The binder covered a surface of a bacterial BrnT family toxin where hydrophobic strand residues lie between an arginine-rich loop and neighboring helices.

Target sequence: MAIGFEWDERKRASNERKHGVDLLRAARIFEGEVLEAPDRRRDYGEPRFIAIGLVGDDCFVLVWTPRNGRRRLISAWKGGRDERQIHQDRVSGRNPRDG

Starting binder, a 79-residue minibinder: SEEKLKEIKAEYEKAAANWKKVTEEAFKAFIAAGLGNEEDKEGDPEMSSKDFVKTPEGKELHKAFIKYLKVYFELEEAQ

Predicted complex (target, then binder):
């Protein structure tokens, strides 16, 4: 079923102040089709992932790390035209990989 | 093909390295612009704030991010 989430409430408040996005609303992208890539911006000392998905008419980019069998939510922001296009191209245009 | 995969993998590593470099440069500009401080950078890449994305540094960061994603997903598809 669904993987659980964890987060820091001060970080959730900071994220909403800085990006206008509630981490928990952004996490709802996992209810649908999600694209994920490793976050390679720096050596964090832990694996981090960038997830892109849709919640209603919004596209979100969400950074998370695995912790205690859950997704620890780190930050999120609204994706724009480019992120939406990547999501559409990869999700809608996926081919079967029977070979 | 194996040749195509090698090319995509090389492009992926280049895009990842560039994204890392541009992130460091953009973080310095973000701090210098008064949008954050050194203590905010470790746990959170807050550089996608509404105000920062309008700056040249924010636009370069976004470009590097998008390029990285495109190449990563191309690599994923090729494997």
């Amino acid at each position: 079923m669904a993987i659980g989430f964890e987060w820091d409430e001060r970080k959730r408040a900071s994220n909403e102040r800085k990006h206008g996005v509630d981490l928990l609303r952004a996490a709802r992208i996992f209810e649908g089709e999600v694209l994920e890539a490793p976050d390679r911006r720096r050596d964090y000392g832990e694996p981090r992932f960038i997830a892109i998905g849709l919640v209603g008419d919004d596209c979100f980019v969400l950074v998370w790390t695995p912790r205690n069998g859950r997704r620890r939510l780190i930050s999120a922001w609204k994706g724009g035209r480019d992120e939406r296009q990547i999501h559409q191209d990869r999700v809608s245009g996926r081919n079967p990989r029977d070979g | 093909s194996e040749e195509k995969l090698k090319e995509i993998k090389a492009e992926y590593e280049k895009a990842a390295a560039n994204w890392k470099k541009v992130t460091e440069e953009a973080f310095k500009a973000f701090i210098a612009a008064g949008l954050g401080n050194e203590e905010d950078k470790e746990g959170d890449p807050e550089m996608s704030s509404k105000d920062f994305v309008k700056t040249p540094e924010g636009k370069e960061l976004h470009k590097a991010f998008i390029k990285y994603l495109k190449v990563y997903f191309e690599l994923e598809e090729a494997q």

All structures and binding outcomes here were computed from modeled complexes, not measured. Substituted residues always belong to the binder, and the partners they touch belong to the target.

The first step made p.Lys70Tyr and p.Tyr72Ile in helix 4, where Lys70 lay against the target's Ile86 and Tyr72 against Ala37 and Pro38. Predicted binding got far worse. Both replacements kept those partners, but the binder's Glu13 and Ala16 lost the target's Arg40, suggesting a disturbance beyond the substituted sites.

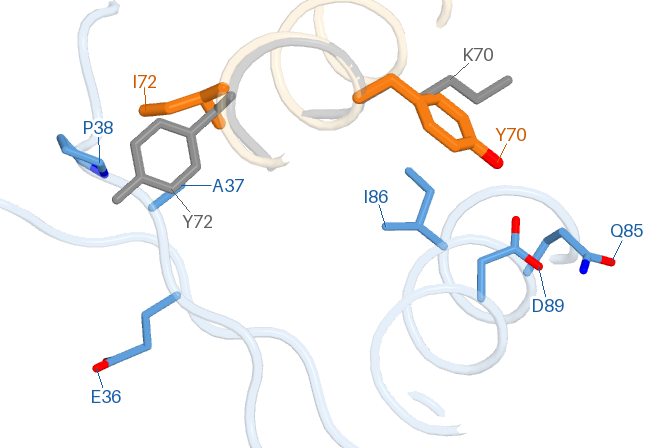
Substitutions p.Tyr72Ile and p.Lys70Tyr near target Ala37, Pro38 and Ile86, with old side chains gray, new ones orange and target residues blue. Throughout, dashed lines are the polar contacts of just the one model drawn; the text goes by what most predictions agree on, which may be fewer bonds.

Next came p.Trp19Asp, p.Glu24Thr, p.Pro45Asn and p.Ile66His. Trp19 had rested on the target's Arg41 and Ile50, and Ile66 on Asp82, Glu83 and Ile86; Pro45 grazed Arg41, and Glu24 had no lasting partner. This was probably a much weaker binder than the best design so far. It could not be placed reliably, perhaps because two hydrophobic contact residues had turned polar.

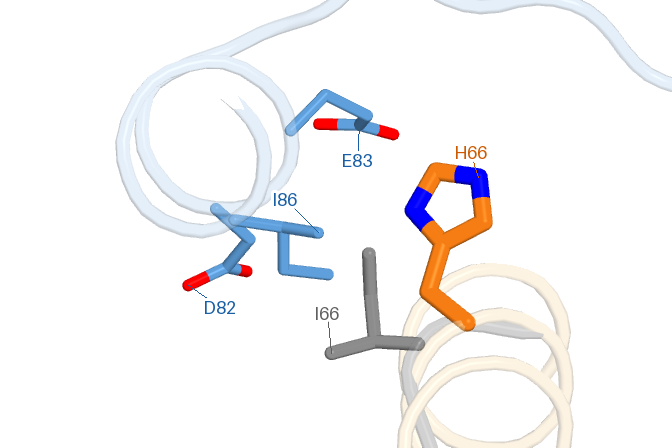
Substitution p.Ile66His, overlaid on the earlier pose, near target Asp82, Glu83 and Ile86.

Step three combined p.Glu42Lys, which only brushed the target's Tyr44 and Arg48 beforehand, with p.Phe65Trp, where the ring met Ile50, Trp77 and Glu83. The variant was predicted to stick about as well as the best design so far. Lys42 stayed marginal, while Trp65 reached Ile52 and Val61 and hydrogen-bonded to Glu83 but left Trp77, possibly an even trade.

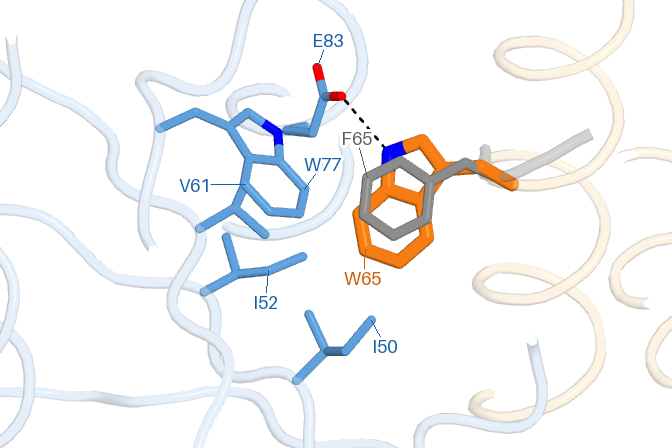
Substitution p.Phe65Trp among target Ile50, Ile52, Val61, Trp77 and Glu83.

Step four made p.Asp40Glu and p.Phe73Asn. Asp40 had formed a salt bridge with the target's Lys18, and Phe73 had spanned Leu35, Glu36, Ala37, Ile86 and Arg90. Modeled binding stayed about where it was. Glu40 hardly reached Lys18, and Asn73 kept only Leu35 and Arg90, though its hydrogen bond to Arg90 may have compensated.

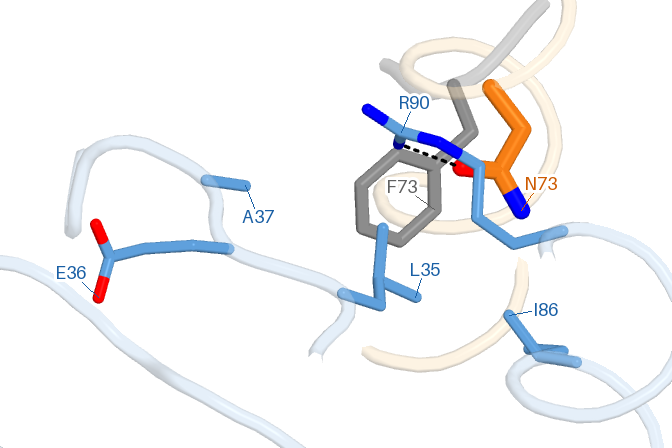
Substitution p.Phe73Asn beside target Leu35, Ala37, Ile86 and Arg90.

Step five brought p.Trp19Leu and p.Glu25Ile in helix 1, with p.Asp44Ala and p.Ser48Ala in a loop. Trp19 had touched the target's Arg41 and Ile50, Ser48 touched Trp77, Asp44 skimmed Lys11, Arg48, Ile74 and Ser75, and Glu25 had no steady partner. The result was probably a stronger binder, and all four were carried forward. Leu19 kept Arg41 and Ala48 kept Trp77, while Ala44 lay against Arg42 and Tyr44 and made a backbone hydrogen bond to Arg41. A less polar binder loop may have settled better here, though no substitution was tested alone.

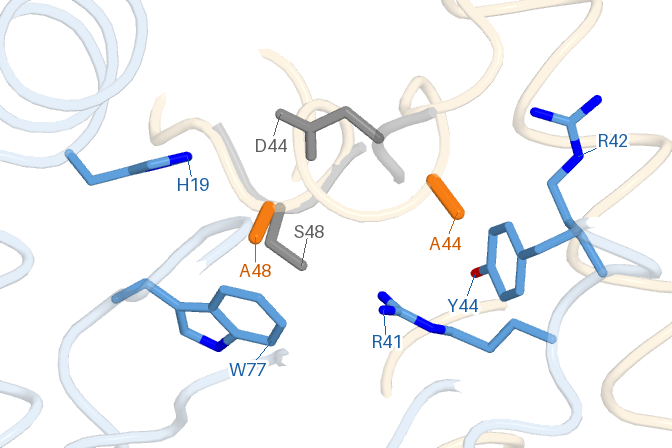
Substitutions p.Asp44Ala and p.Ser48Ala near target Arg41, Arg42, Tyr44 and Trp77, with the old binder overlaid on the new pose.

Then p.Phe27Tyr and p.Ala48Met replaced residues resting on the target's Arg42 and Trp77, respectively. This binder was expected to hold about as well as the best design so far. Tyr27 made only glancing contact, and Met48 kept Trp77, suggesting room for a longer side chain but little reward.

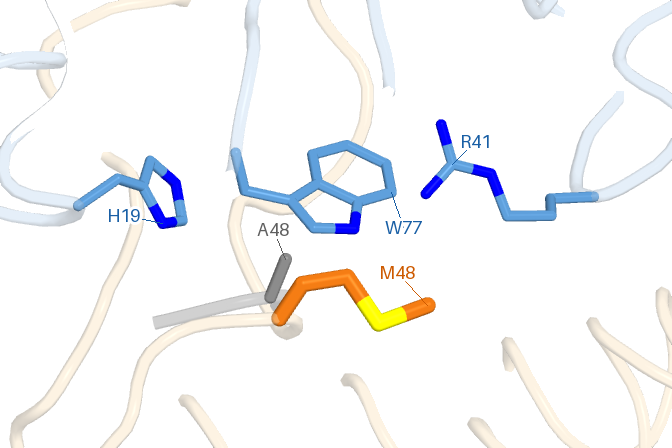
Substitution p.Ala48Met near target His19, Arg41 and Trp77.

Step seven made p.Leu19Trp, p.Leu69Asp, p.Phe73Met and p.Glu76Val. Leu19 had touched the target's Arg41, Leu69 touched Ile86, Phe73 bridged the Leu35 strand and Arg90, and Glu76 had no regular partner. Predicted binding fell sharply, and no dependable complex emerged. Asp69 was a plausible cause, since a carboxylate is costly to bury against hydrophobic residues.

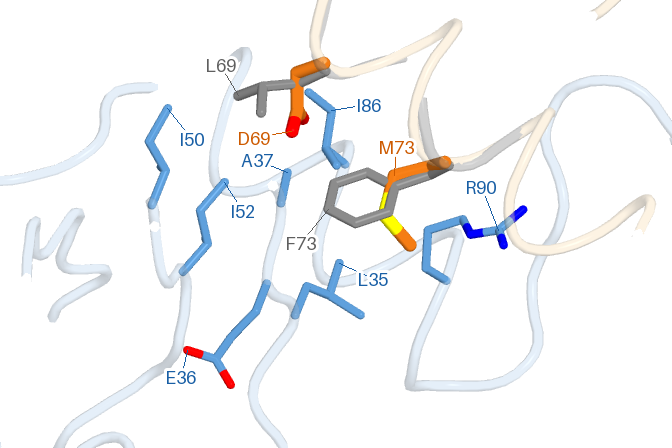
Substitutions p.Phe73Met and p.Leu69Asp, overlaid on the earlier pose, near target Leu35, Ile50, Ile52, Ile86 and Arg90.

Step eight combined p.Leu19Ala, p.Lys20Ser, p.Phe27Ile and p.Leu69Glu. Leu19, Phe27 and Leu69 had leaned on the target's Arg41, Arg42 and Ile86, respectively, while Lys20 skirted the arginine-rich loop. The variant was probably far weaker than the best design so far. Its placement was uncertain; an acid at binder position 69 was again suspect, although the trimming of helix 1 could have contributed.

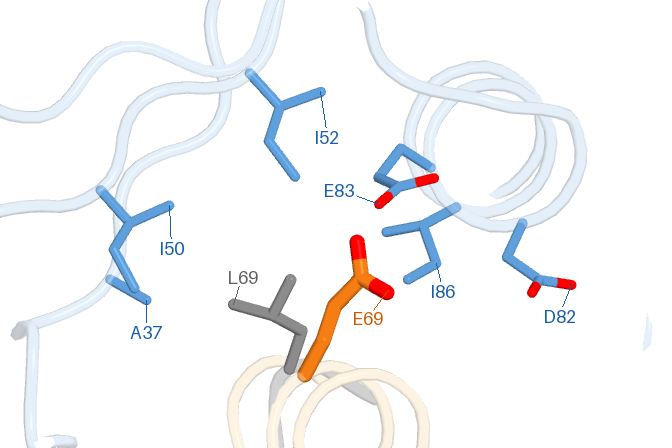
Substitution p.Leu69Glu, overlaid on the earlier pose, near target Ile50, Ile52 and Ile86.

In step nine, p.Ile66Leu and p.Tyr72Phe altered residues covering the target's Asp82, Glu83 and Ile86, and its Ala37 and Pro38, respectively. The modeled binder stuck about as well as the best design so far. Leu66 lost only Ile86, and Phe72 kept both partners, so the tyrosine hydroxyl seemed dispensable.

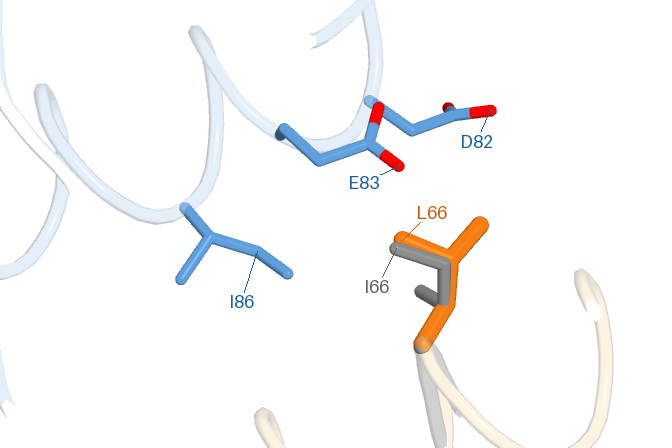
Substitution p.Ile66Leu beside target Asp82, Glu83 and Ile86.

Step ten made p.Phe27Leu and p.Ala44Leu. Both old residues had touched the target's Arg42, with Ala44 also meeting Tyr44 and hydrogen-bonding to Arg41. Computed binding was essentially unchanged. Leu27 scarcely reached Arg42, and Leu44 exchanged the hydrogen bond for packing, apparently without net benefit.

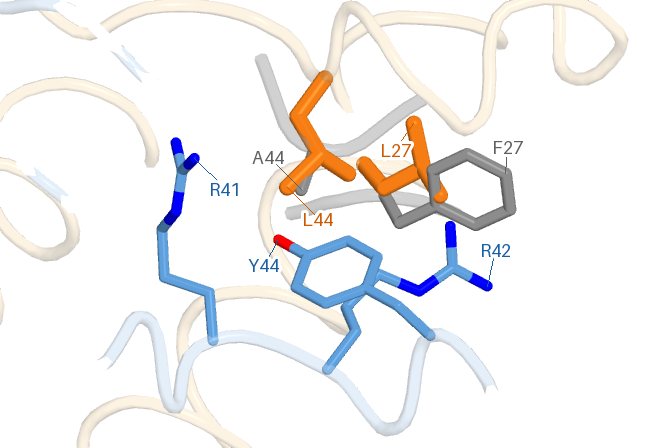
Substitutions p.Ala44Leu and p.Phe27Leu near target Arg41, Arg42 and Tyr44.

Step eleven introduced p.Tyr12Trp, p.Phe27Met, p.Leu69Tyr and p.Lys70Ile. Tyr12 had hydrogen-bonded to the target's Arg40, Phe27 lay on Arg42, and Leu69 and Lys70 shared Ile86. This was likely a much weaker binder than the best design so far. Met27 and Ile70 kept their partners, but Trp12 lost the hydrogen bond. Tyr69 moved to Ala37, Ile50 and Ile52, and the binder's Phe65 lost Arg41 and Trp77, so crowding was one possible explanation.

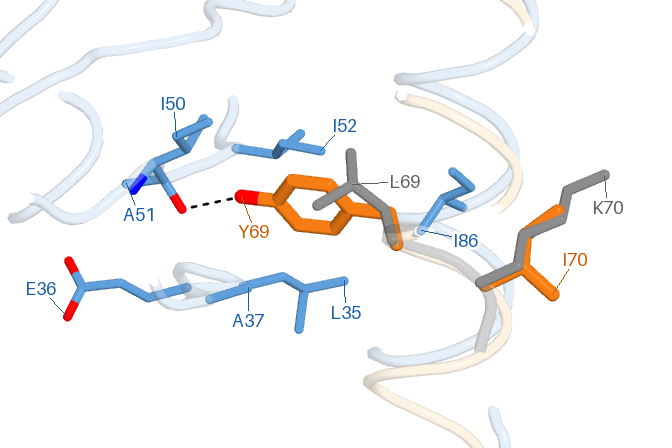
Substitutions p.Leu69Tyr and p.Lys70Ile near target Ala37, Ile50, Ile52 and Ile86.

Then came p.Glu46Ser, at a salt bridge with the target's Lys18, and p.Lys70Val, beside Ile86. The variant was predicted to stick about as well as the best design so far. Ser46 merely brushed His19, while Val70 kept Ile86, suggesting that neither original charge was essential.

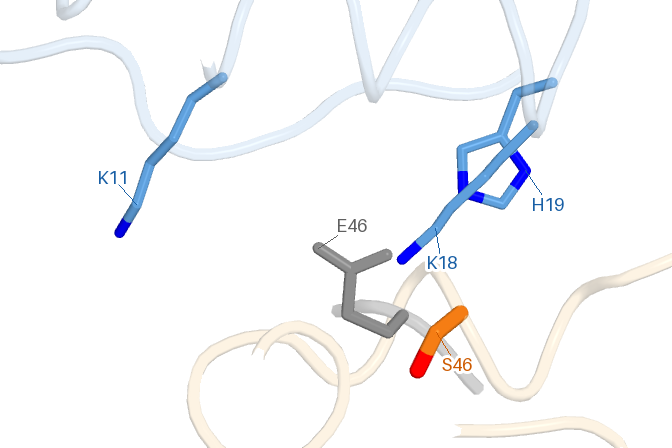
Substitution p.Glu46Ser near target Lys11, Lys18 and His19.

Step thirteen made p.Lys9Glu, p.Ile31Lys, p.Glu42Asp and p.Glu77Lys. Lys9 and Ile31 had lacked stable contacts, whereas Glu42 paired with the target's Lys11 and Glu77 with Arg90. Predicted binding held level. Asp42 kept Lys11 and added Arg48 and Ile74, perhaps offsetting the salt bridge lost with Lys77; the other two replacements remained unengaged.

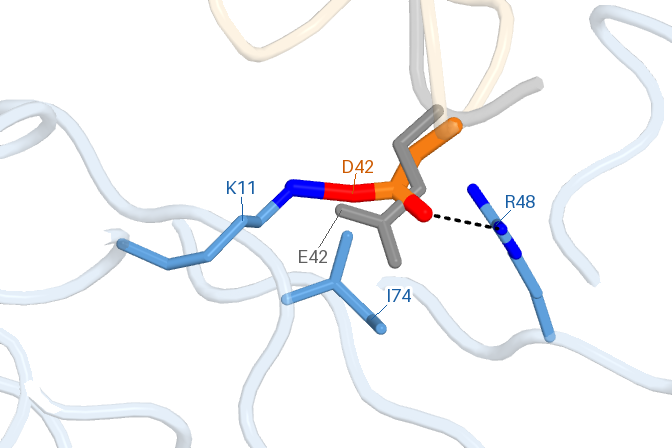
Substitution p.Glu42Asp beside target Lys11, Arg48 and Ile74.

Step fourteen paired p.Lys70Leu with p.Phe73Leu. Both old residues had touched the target's Ile86, with Phe73 also spanning Leu35 through Ala37 and Arg90. The binder was probably no different in strength from the best design so far. Leu70 added Pro96, and Leu73 retained only Leu35 and Arg90, again suggesting that the ring's broad coverage was optional.

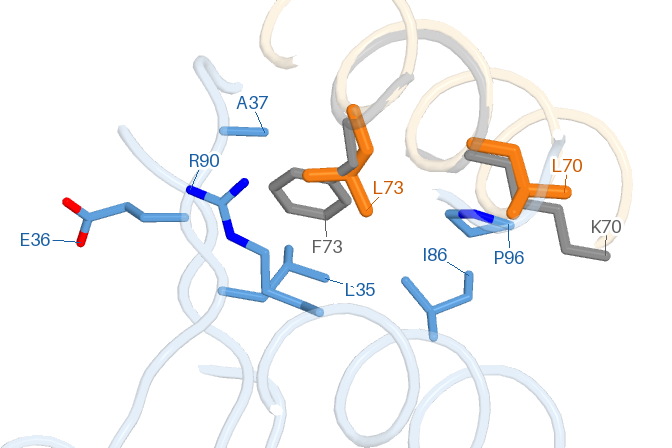
Substitutions p.Phe73Leu and p.Lys70Leu near target Leu35, Ile86, Arg90 and Pro96.

Step fifteen made p.Glu13Asp, p.Leu19Ile, p.Lys41Ala and p.Glu42Trp. Glu13 and Glu42 had formed salt bridges with the target's Arg40 and Lys11, Leu19 rested on Arg41, and Lys41 grazed Arg42, Tyr44 and Arg48. The modeled variant held about as well as the best design so far. Both bridges disappeared, but Ile19 added Arg40, Ala41 made a backbone hydrogen bond to Arg42, and the binder's Pro45 gained packing, which may have balanced the losses.

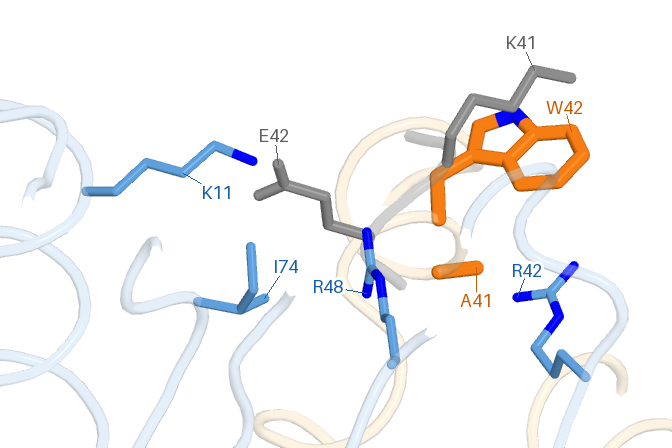
Substitutions p.Glu42Trp and p.Lys41Ala near target Lys11, Arg42, Arg48 and Ile74.

Step sixteen made p.Asn37Thr in a loop and p.Val53Lys in helix 3, where neither residue had steadily touched the target. Predicted binding got better, and both were carried forward. Thr37 remained unengaged and Lys53 only grazed the target's Lys78, so their contacts did not explain the gain. The effect may have been indirect, since the binder's Lys20 regained Arg41 and its Asp40 regained Lys18.

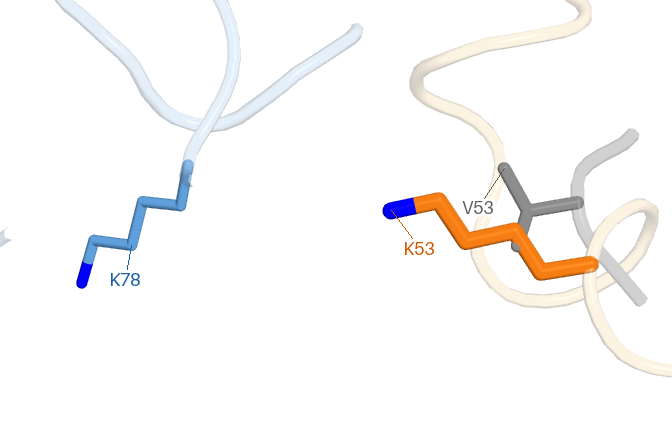
Substitution p.Val53Lys near target Lys78.

Next, p.Phe27Trp and p.Met47Phe replaced a ring that skimmed the target's Arg42 and a side chain lying on Arg41 and Trp77. This binder was probably comparable in strength to the best design so far. Neither new ring made much contact, though the binder's Phe65 recovered Trp77, possibly making up the difference.

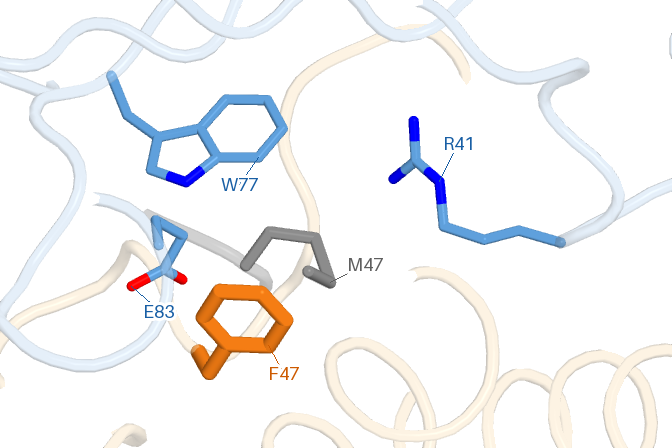
Substitution p.Met47Phe near target Arg41, Trp77 and Glu83.

Step eighteen made p.Glu7Arg and p.Glu76Lys, at positions without lasting target contacts. The variant was expected to stick about as well as the best design so far. Arg7 found no partner and Lys76 only brushed the target's Glu36, so both charge reversals were probably too peripheral to matter.

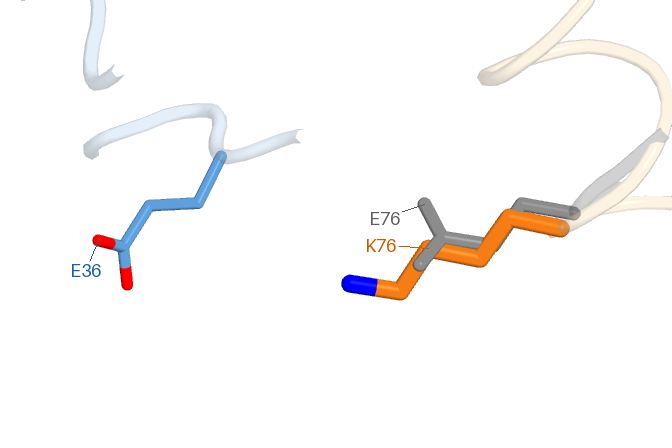
Substitution p.Glu76Lys near target Glu36.

The overall best came from step sixteen and carried p.Trp19Leu, p.Glu25Ile, p.Asn37Thr, p.Asp44Ala, p.Ser48Ala and p.Val53Lys. Its interface was modeled with confidence, and it was predicted to bind better than the starting design.

Final binder: SEEKLKEIKAEYEKAAANLKKVTEIAFKAFIAAGLGTEEDKEGAPEMASKDFKKTPEGKELHKAFIKYLKVYFELEEAQ

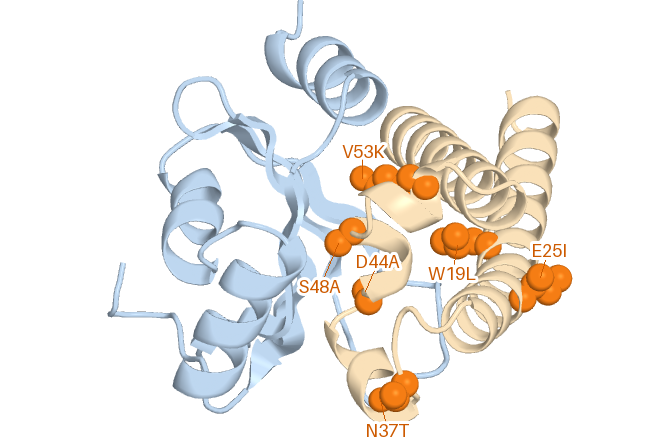
The whole final complex, with target pale blue, binder pale orange and side chains differing from the start as orange spheres.

The predictions favored a hydrophobic face on binder helix 4: Phe65 on the target's Ile50, Ile66 and Leu69 on Ile86, and an aromatic residue at 72 over Ala37 and Pro38. In helix 1, they favored keeping Tyr12 against the target's Arg40 and a sizable hydrophobic residue at 19 against Arg41. Small nonpolar residues at binder positions 44 and 48 sufficed beside the target's Trp77. Acidic binder residues at 13, 40, 42, 46 and 77 complemented the basic rim, although individual salt bridges appeared expendable, and positions 27, 70 and 73 accepted varied side chains.

The predictions argued most against an acid or a bulky ring in place of binder Leu69, and more tentatively against Asp or Ala at 19, His at 66 and Ile at 72. Each appeared only alongside other substitutions, so these warnings remained inferences. Added bulk generally brought no predicted gain, while both improvements included substitutions outside the direct contacts.